This is a nanobody design against an anti-sigma factor antagonist from Deferribacterales.

Target sequence: MWEYKNEGGITTVITPPKSINYDTLEDFRKLVRELAESGCVKAVINMNRTIYIDSSGLGTLVKAAADLRHSGGDLRLAAVSPGITDILRITSLHKVLKVYKDTESALKSYG

Starting nanobody: EVQLVESGGGLVQPGGSLRLSCVGSGRLNEILAIGWYRQAPGQEPEFLARIIVGDLLDYADSVKGRFTISRDLAKSTVYLQMDYLKPEDTAVYYCNALLLRRLSHAWGQGTQVTVSS

In silico complex, binder last:
Amino acid sequence: MWEYKNEGGITTVITPPKSINYDTLEDFRKLVRELAESGCVKAVINMNRTIYIDSSGLGTLVKAAADLRHSGGDLRLAAVSPGITDILRITSLHKVLKVYKDTESALKSYG
Amino acid sequence: EVQLVESGGGLVQPGGSLRLSCVGSGRLNEILAIGWYRQAPGQEPEFLARIIVGDLLDYADSVKGRFTISRDLAKSTVYLQMDYLKPEDTAVYYCNALLLRRLSHAWGQGTQVTVSS
């Protein structure tokens, strides 16, 4: 289940399930759409409980980041596991997705 | 597993154009990135272009502006359009996919491109 909490103003922390895969991505896409429509365009994805992500999940995060950037915000990752960090590096996705040690750091990055 | 088959290579004159095709089969949802490399005899393989999940495109500086990567999802096919070809582009061109499982690679058999008068 995708959980989220507004952190004041236009900033939201989103906590994905243990596995980010095809079955759970529609809930995430709906959430991003609703946040963008309400002007909450600064997102942090708290990955501290996420141990698995498939190609559909990665593609969806990239597209959500692009959509939020187009609306003047961003999507930033926090607490990414070593295994997922390796995937981001070998795909060069670390060049298009901003990654922070923890949620606190990612929130501070917005200002 | 993922299998890749290249086609479209051949002999072309300098300044000409050629379009390579790579048809994929098998567990295509495993693919994190798919693209093209080339290798001339006695040289290391050279990265050219790839499509990364999220429809991100990545090009080597050496071919930027001359080569265009694209795909047709309905045909499970990735294309490399090569324009303004030079004798230096002569090589075997390989399709390559980076796979989620074990972060391994699948390679095609290669297709020869020869640019000569």

The structures, contacts and binding outcomes described here are all computed; none has been measured.

## Candidate 1: p.Leu32Ile, p.Val53Phe, p.Gly54Thr

These three swaps, one in CDR1 and two in CDR2, bring a large predicted loss, so the starting design stays the best so far. In it, Leu32 packs against the target's Ser55 and Thr91, Val53 covers Ser55 and Leu58, and Gly54 only grazes the surface near Gly59. With the swaps, the predicted complex is too uncertain to read contacts from. Perhaps the extra bulk of Phe and Thr is hard to fit, but the three changes can't be told apart.

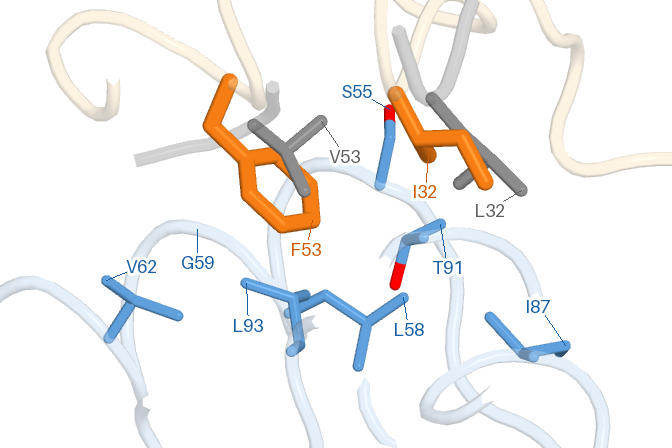
Close-up of p.Val53Phe and p.Leu32Ile near the target's Ser55, Leu58, Gly59 and Thr91, with the old side chains gray, the new ones orange and the target's residues blue. Here and below, any dashes link polar atoms that lie close in one sampled model; the text counts only contacts that most of the models share.

## Candidate 2: p.Ile31Ser, p.Asp55Thr, p.Leu103Ile

A predicted loss follows from this trio, and none of it is carried forward. Ser31, in CDR1, gains a backbone hydrogen bond to the target's Ser55. In CDR2, Thr55 rests on the target's Val62, where Asp55 had formed a salt bridge with Lys63. In CDR3, Ile103 keeps its contact with the target's Ile90 but gives up Asp86 and Ile87. The lost charge pairing and the thinner CDR3 contact may together outweigh the new bond.

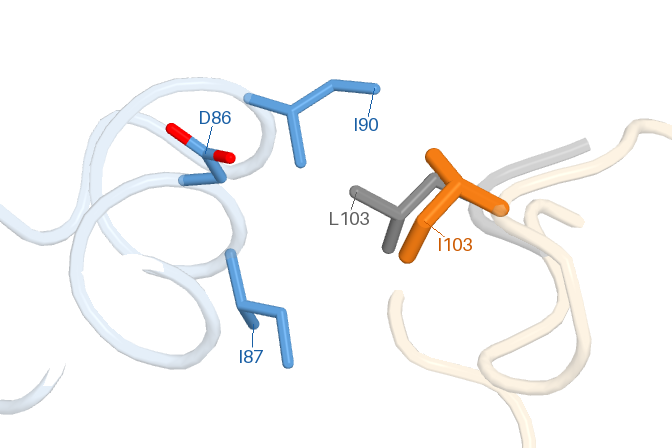
Close-up of p.Leu103Ile beside the target's Asp86, Ile87 and Ile90.

## Candidate 3: p.Leu100Thr, p.Leu103Ile

For this CDR3 pair the predicted loss is large, and the best design so far is unchanged. Leu100 normally lies against the target's Tyr52, Asp54 and Ile87, while Leu103 covers Asp86, Ile87 and Ile90. No dependable placement emerges for the new side chains. Thr is smaller than Leu, so it probably offers less surface to the target, though Ile103 may share the blame.

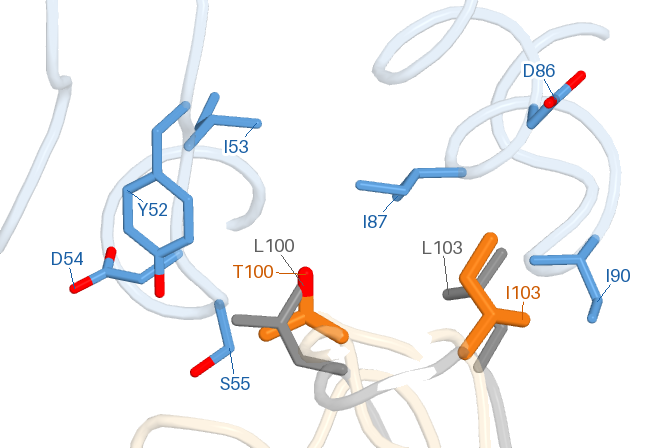
Close-up of p.Leu103Ile and p.Leu100Thr near the target's Tyr52, Asp54, Ile87 and Ile90.

## Candidate 4: p.Leu32Phe

This single CDR1 swap gives a large predicted loss and is dropped. Leu32 sits against the target's Ser55 and Thr91, and the model can't place Phe32 there with any certainty. Because nothing else changes, the loss belongs to this swap. One possible reason is that this version of the interface has little room for the added bulk.

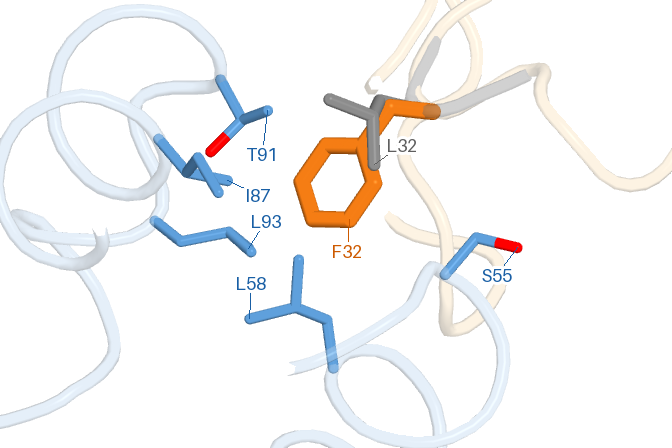
Close-up of p.Leu32Phe, laid onto the earlier design's pose, near the target's Ser55, Leu58, Ile87 and Thr91.

## Candidate 5: p.Ile52Thr, p.Val53Ser, p.Leu56Pro

Three CDR2 swaps together produce a large predicted loss, so all are set aside. Before them, Ile52 packs against the target's Thr91 and Leu93, Val53 against Ser55 and Leu58, and Leu56 against Val62 and Val96. Afterward, the interface can't be read reliably. Thr and Ser are more polar than the residues they replace, which likely weakens a greasy stretch of contact, but no single swap can be blamed.

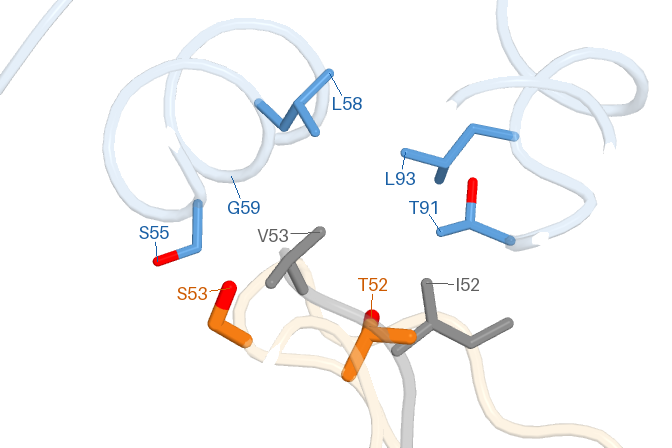
Close-up of p.Val53Ser and p.Ile52Thr, laid onto the earlier design's pose, near the target's Ser55, Leu58, Thr91 and Leu93.

## Candidate 6: p.Leu100Phe, p.Leu103Gly

The outcome is again a large predicted loss, and the best design so far holds its place. Both CDR3 leucines touch the target's Ile87; Leu100 also reaches Tyr52 and Asp54, and Leu103 reaches Asp86 and Ile90. The new arrangement is too uncertain to describe. Gly103 has no side chain with which to replace Leu103's contacts, a likely part of the problem, while the effect of Phe100 remains unseparated.

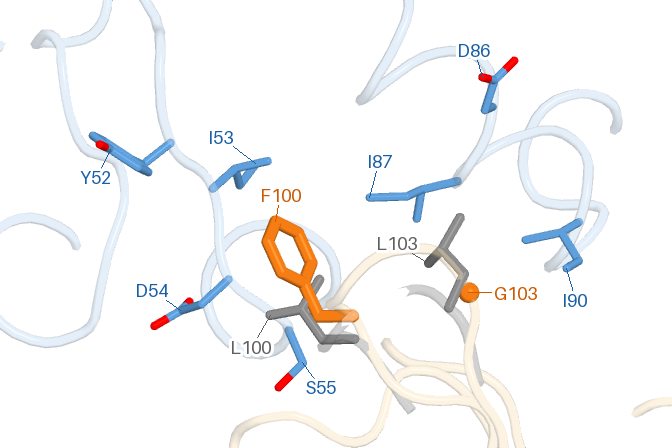
Close-up of p.Leu100Phe and p.Leu103Gly near the target's Tyr52, Asp54, Ile87 and Ile90.

## Candidate 7: p.Ile31Pro, p.Gly54Leu

Predicted binding is essentially unchanged, and the pair is not kept. Pro31 in CDR1 picks up a backbone hydrogen bond to the target's Ser55, but Asn29 loses its own bond to that same residue. In CDR2, Leu54 now packs on the target's Gly59, while the neighboring Asp55 loses its salt bridge with Lys63. The gains and losses plausibly cancel.

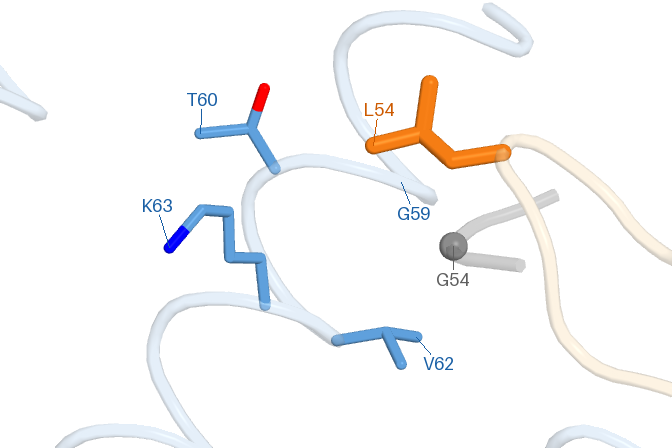
Close-up of p.Gly54Leu near the target's Gly59, Thr60, Val62 and Lys63.

## Candidate 8: p.Asp58Glu

This lone CDR2 swap earns a predicted gain and becomes the best design so far. Asp58 had no lasting contact with the target; Glu58 forms a hydrogen bond to the target's Ser92. Both side chains carry a negative charge, but Glu is longer, and that extra length probably lets it reach a partner Asp could not.

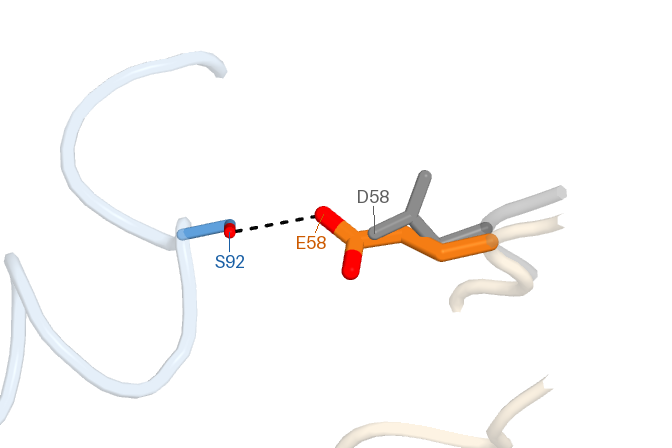
Close-up of p.Asp58Glu near the target's Ser92.

## Candidate 9: p.Asn29Tyr, p.Leu32Gln

Made on top of Glu58, this CDR1 pair takes a large predicted loss and goes no further. Asn29 had offered a backbone hydrogen bond to the target's Ser55, and Leu32 had packed on Ser55 and Thr91. Neither new residue settles into a trustworthy position. Gln is less greasy than Leu, which may weaken the packing, but Tyr29 could matter just as much.

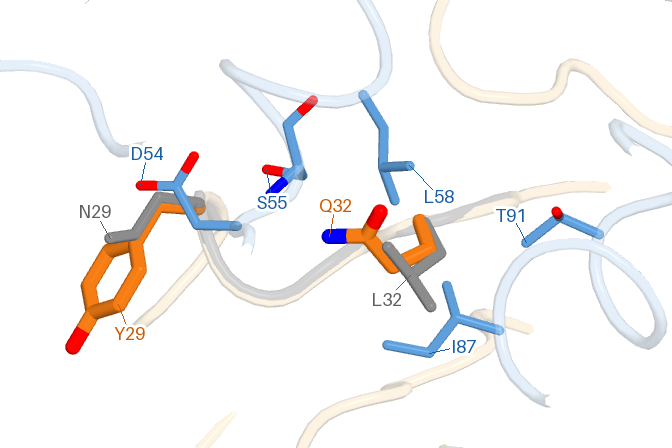
Close-up of p.Leu32Gln and p.Asn29Tyr, laid onto the earlier design's pose, near the target's Asp54, Ser55, Leu58 and Thr91.

## Candidate 10: p.Leu32Tyr

Alone in this setting, the swap causes a large predicted loss, leaving the Glu58 design in front. Leu32's packing on the target's Ser55 and Thr91 is the contact at stake. Tyr32 brings an aromatic ring and a hydroxyl group, but its predicted placement is too unsure to show what either does, so the contacts offer no explanation.

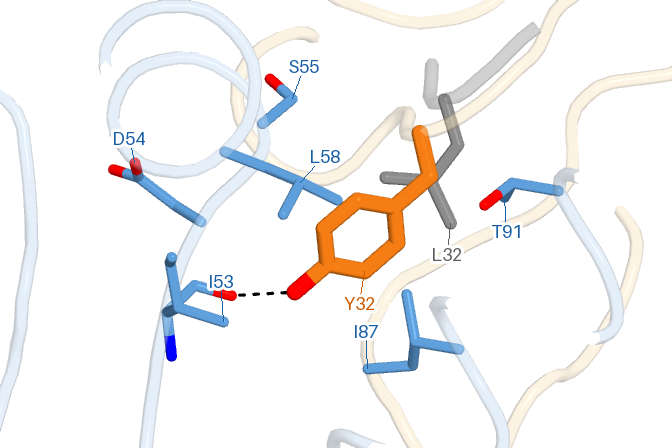
Close-up of p.Leu32Tyr near the target's Ile53, Asp54, Ser55 and Thr91.

## Candidate 11: p.Asn29Phe, p.Leu56Gly, p.Leu100Gly

One swap in each CDR, and a large predicted loss for the set; nothing is retained. Asn29 had a backbone hydrogen bond to the target's Ser55, Leu56 lay against Val62 and Val96, and Leu100 touched Tyr52 and Asp54. The replacement interface is unresolved. Two leucines become glycines, so the loss of greasy side chains is a reasonable suspect, without clearing Phe29.

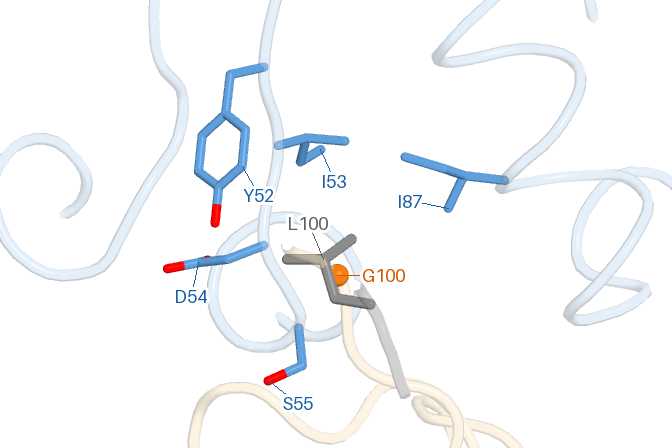
Close-up of p.Leu100Gly near the target's Tyr52, Asp54, Ser55 and Ile87.

## Candidate 12: p.Leu32Pro, p.Leu103Val

A large predicted loss rules out this pair too. This time the contacts are legible. Pro32 still meets the target's Ser55 but leaves Thr91, and Val103 holds only Ile90, having let go of Asp86 and Ile87. Elsewhere, Asn29 loses its bond to Ser55, Asp55 its salt bridge with Lys63, and Leu100 its contact with Tyr52. Val is smaller than Leu, which could account for the reduced CDR3 contact.

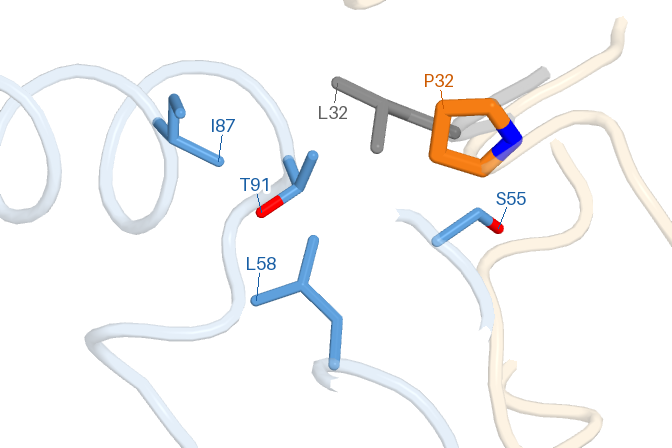
Close-up of p.Leu32Pro near the target's Ser55, Leu58, Ile87 and Thr91.

## Candidate 13: p.Arg50Lys, p.Leu56Gly, p.Glu58Gly

With these CDR2 swaps comes a large predicted loss, and the best design so far survives intact. There, Arg50's side chain hydrogen-bonds to the backbone of the target's Ile90 and to Ser92, Glu58 also bonds to Ser92, and Leu56 packs on Val62 and Val96. The new contacts are unclear. Lys50 keeps the positive charge, but the two glycines remove side chains that were in contact, probably a real cost.

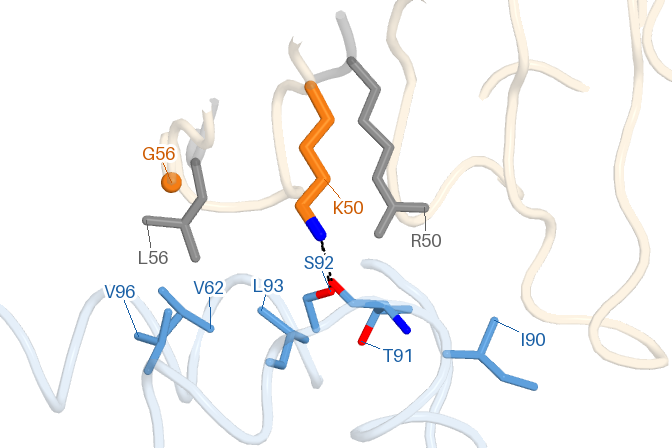
Close-up of p.Arg50Lys and p.Leu56Gly near the target's Val62, Ile90, Ser92 and Val96.

## Candidate 14: p.Leu103Phe

Here a single CDR3 swap brings a large predicted loss and is rejected. Phe103 touches the same target residues as Leu103 did: Asp86, Ile87 and Ile90. The damage shows elsewhere, as Arg50 loses its hydrogen bonds to Ile90's backbone and to Ser92, and Ile52 loses Thr91. The larger ring may be displacing its neighbors.

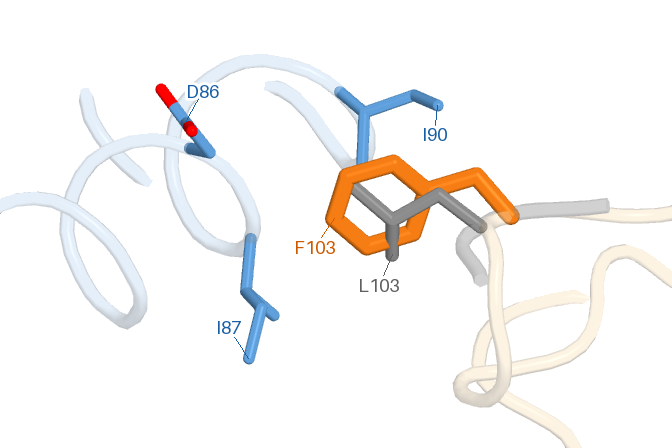
Close-up of p.Leu103Phe near the target's Asp86, Ile87 and Ile90.

## Candidate 15: p.Ile31Thr, p.Val53His, p.Leu103Glu

The prediction is a large loss, and no swap from this trio is adopted. Ile31 had only a faint contact with the target's Ser55, Val53 packed on Ser55, and Leu103 covered Asp86, Ile87 and Ile90. No firm picture of the altered interface is available. Glu103 would bring a negative charge toward the negatively charged Asp86, a likely clash, though the other two swaps can't be excused.

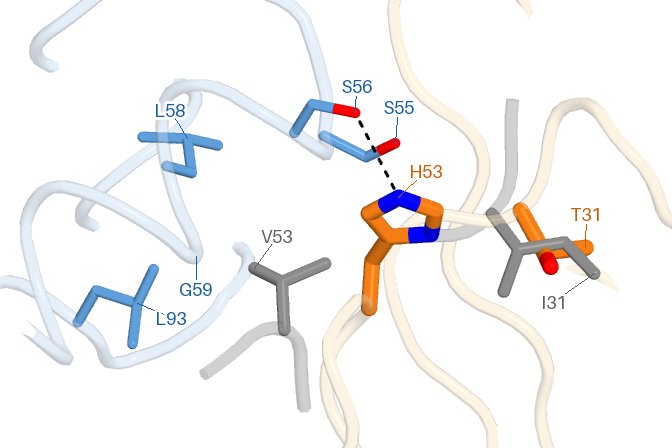
Close-up of p.Val53His and p.Ile31Thr near the target's Ser55, Leu58, Gly59 and Leu93.

## Candidate 16: p.Ile31Thr, p.Asp55Ile

This pair delivers a predicted gain, and both swaps join Glu58 in the best design so far. Thr31 makes a backbone hydrogen bond to the target's Ser55, taking over from Asn29, which loses its own. Ile55 trades the salt bridge with Lys63 for packing on Gly59, where Val53 now packs as well. The greasier CDR2 contact may be what helps, but the two swaps are not tested apart.

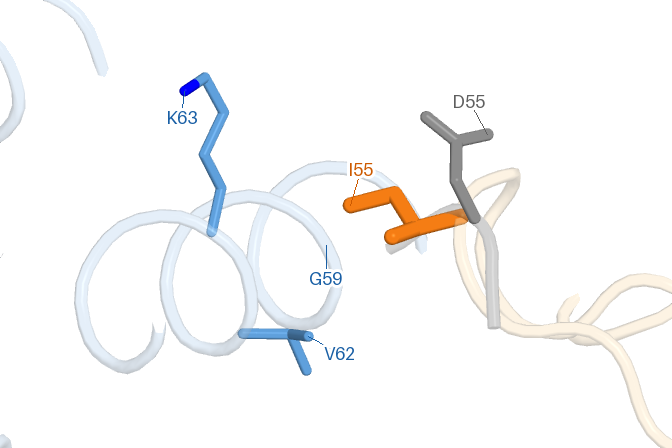
Close-up of p.Asp55Ile near the target's Gly59, Val62 and Lys63.

## Candidate 17: p.Leu32Tyr

On this newer background the swap still gives a predicted loss, and Leu32 stays. Yet Tyr32 looks well occupied: its side chain hydrogen-bonds to the backbone of the target's Ile53 and packs on Asp54, Ser55, Leu58, Ile87 and Thr91. The only listed cost is Leu100's contact with Ile87. That may hint at crowding between the two binder residues, but the contacts don't really explain the result.

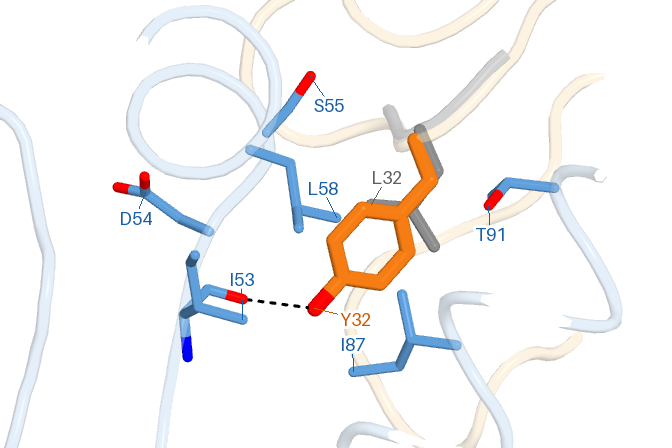
Close-up of p.Leu32Tyr near the target's Ile53, Asp54, Ser55, Leu58 and Thr91.

## Candidate 18: p.Leu32Tyr, p.Leu100Gln, p.Arg102Gly

The three swaps together give a predicted gain and form the new best design so far. Tyr32 makes the same contacts as in the previous candidate. Gln100 exchanges Leu100's packing on the target's Tyr52 and Ile87 for side-chain hydrogen bonds to Tyr52 and to Ser55's backbone, and still packs on Asp54. Residue 102 has no lasting target contact before or after. A polar Gln probably suits these polar neighbors, though Gly102's share is unknown.

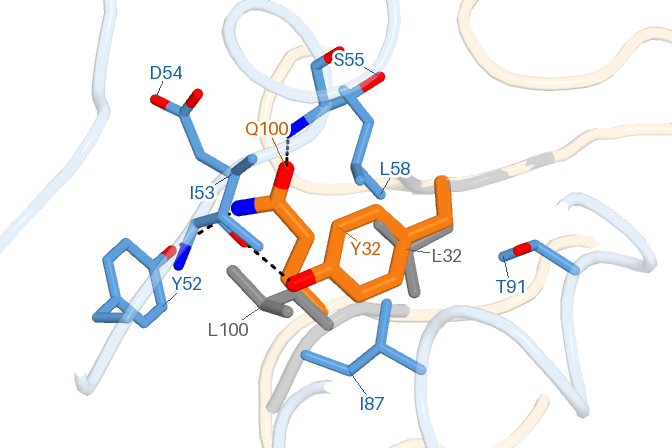
Close-up of p.Leu32Tyr and p.Leu100Gln near the target's Tyr52, Ile53, Asp54, Ser55 and Ile87.

## Candidate 19: p.Tyr32Asn

Tested alone on the latest design, this swap means a large predicted loss, so Tyr32 remains. Asn32 loses the hydrogen bond to the backbone of the target's Ile53 and keeps only faint contact with Ser55, Leu58, Ile87 and Thr91. Thr31 also loses its backbone bond to Ser55. Asn is smaller and has no aromatic ring, which likely explains the weaker packing.

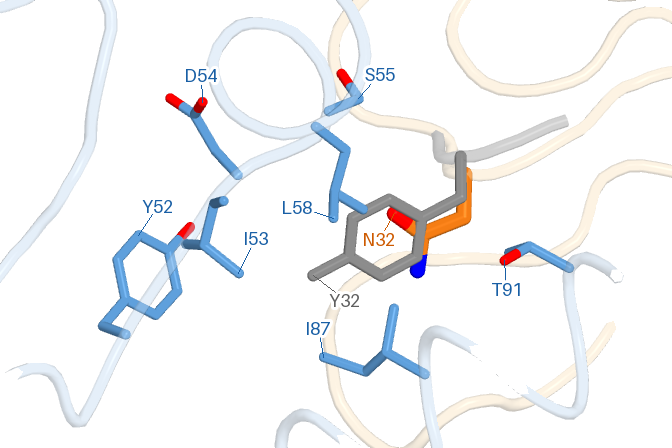
Close-up of p.Tyr32Asn near the target's Ile53, Asp54, Ser55, Leu58 and Thr91.

## What this target wants from a binder

The best design overall is candidate 18, with a large predicted gain over the starting nanobody. It carries p.Ile31Thr, p.Leu32Tyr, p.Asp55Ile, p.Asp58Glu, p.Leu100Gln and p.Arg102Gly.

Final nanobody: EVQLVESGGGLVQPGGSLRLSCVGSGRLNETYAIGWYRQAPGQEPEFLARIIVGILLEYADSVKGRFTISRDLAKSTVYLQMDYLKPEDTAVYYCNALLQRGLSHAWGQGTQVTVSS

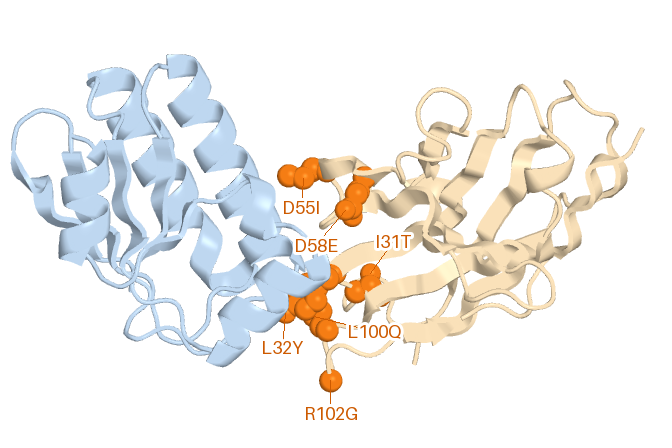
The whole final complex, with the target pale blue, the binder pale orange and the side chains that differ from the start shown as orange spheres.

The predictions favor a greasy core with polar contacts around it. At binder position 103, Leu covers the target's Asp86, Ile87 and Ile90. Phe fails there on its own, and Ile, Val, Gly and Glu all appear only in losing combinations. Ile52, Val53 and Leu56 also look worth keeping as greasy residues, although their replacements were never tested singly.

Position 32 depends on its surroundings. Tyr loses beside Leu100 but belongs to the best design alongside Gln100 and Gly102; once there, changing it to Asn is costly. At position 100, Gln fits the polar patch around the target's Tyr52 and Ser55, while Thr, Phe and Gly appear only in losing sets.

Position 58 gives the cleanest positive lesson: Glu, long and negatively charged, reaches the target's Ser92. Arg50 bonds to Ser92 too, as well as to the backbone of Ile90 and Thr91, and is best left alone. At position 55, the salt bridge with Lys63 seems dispensable, since Ile replaces it in a winning pair, whereas Thr falls in a losing set. Position 31 is less settled: Thr appears in both a losing and a winning combination.

What to avoid, then, is extra bulk at 103, a small polar residue at 32, and glycine in place of side chains that touch the target, with the last point resting only on combined swaps.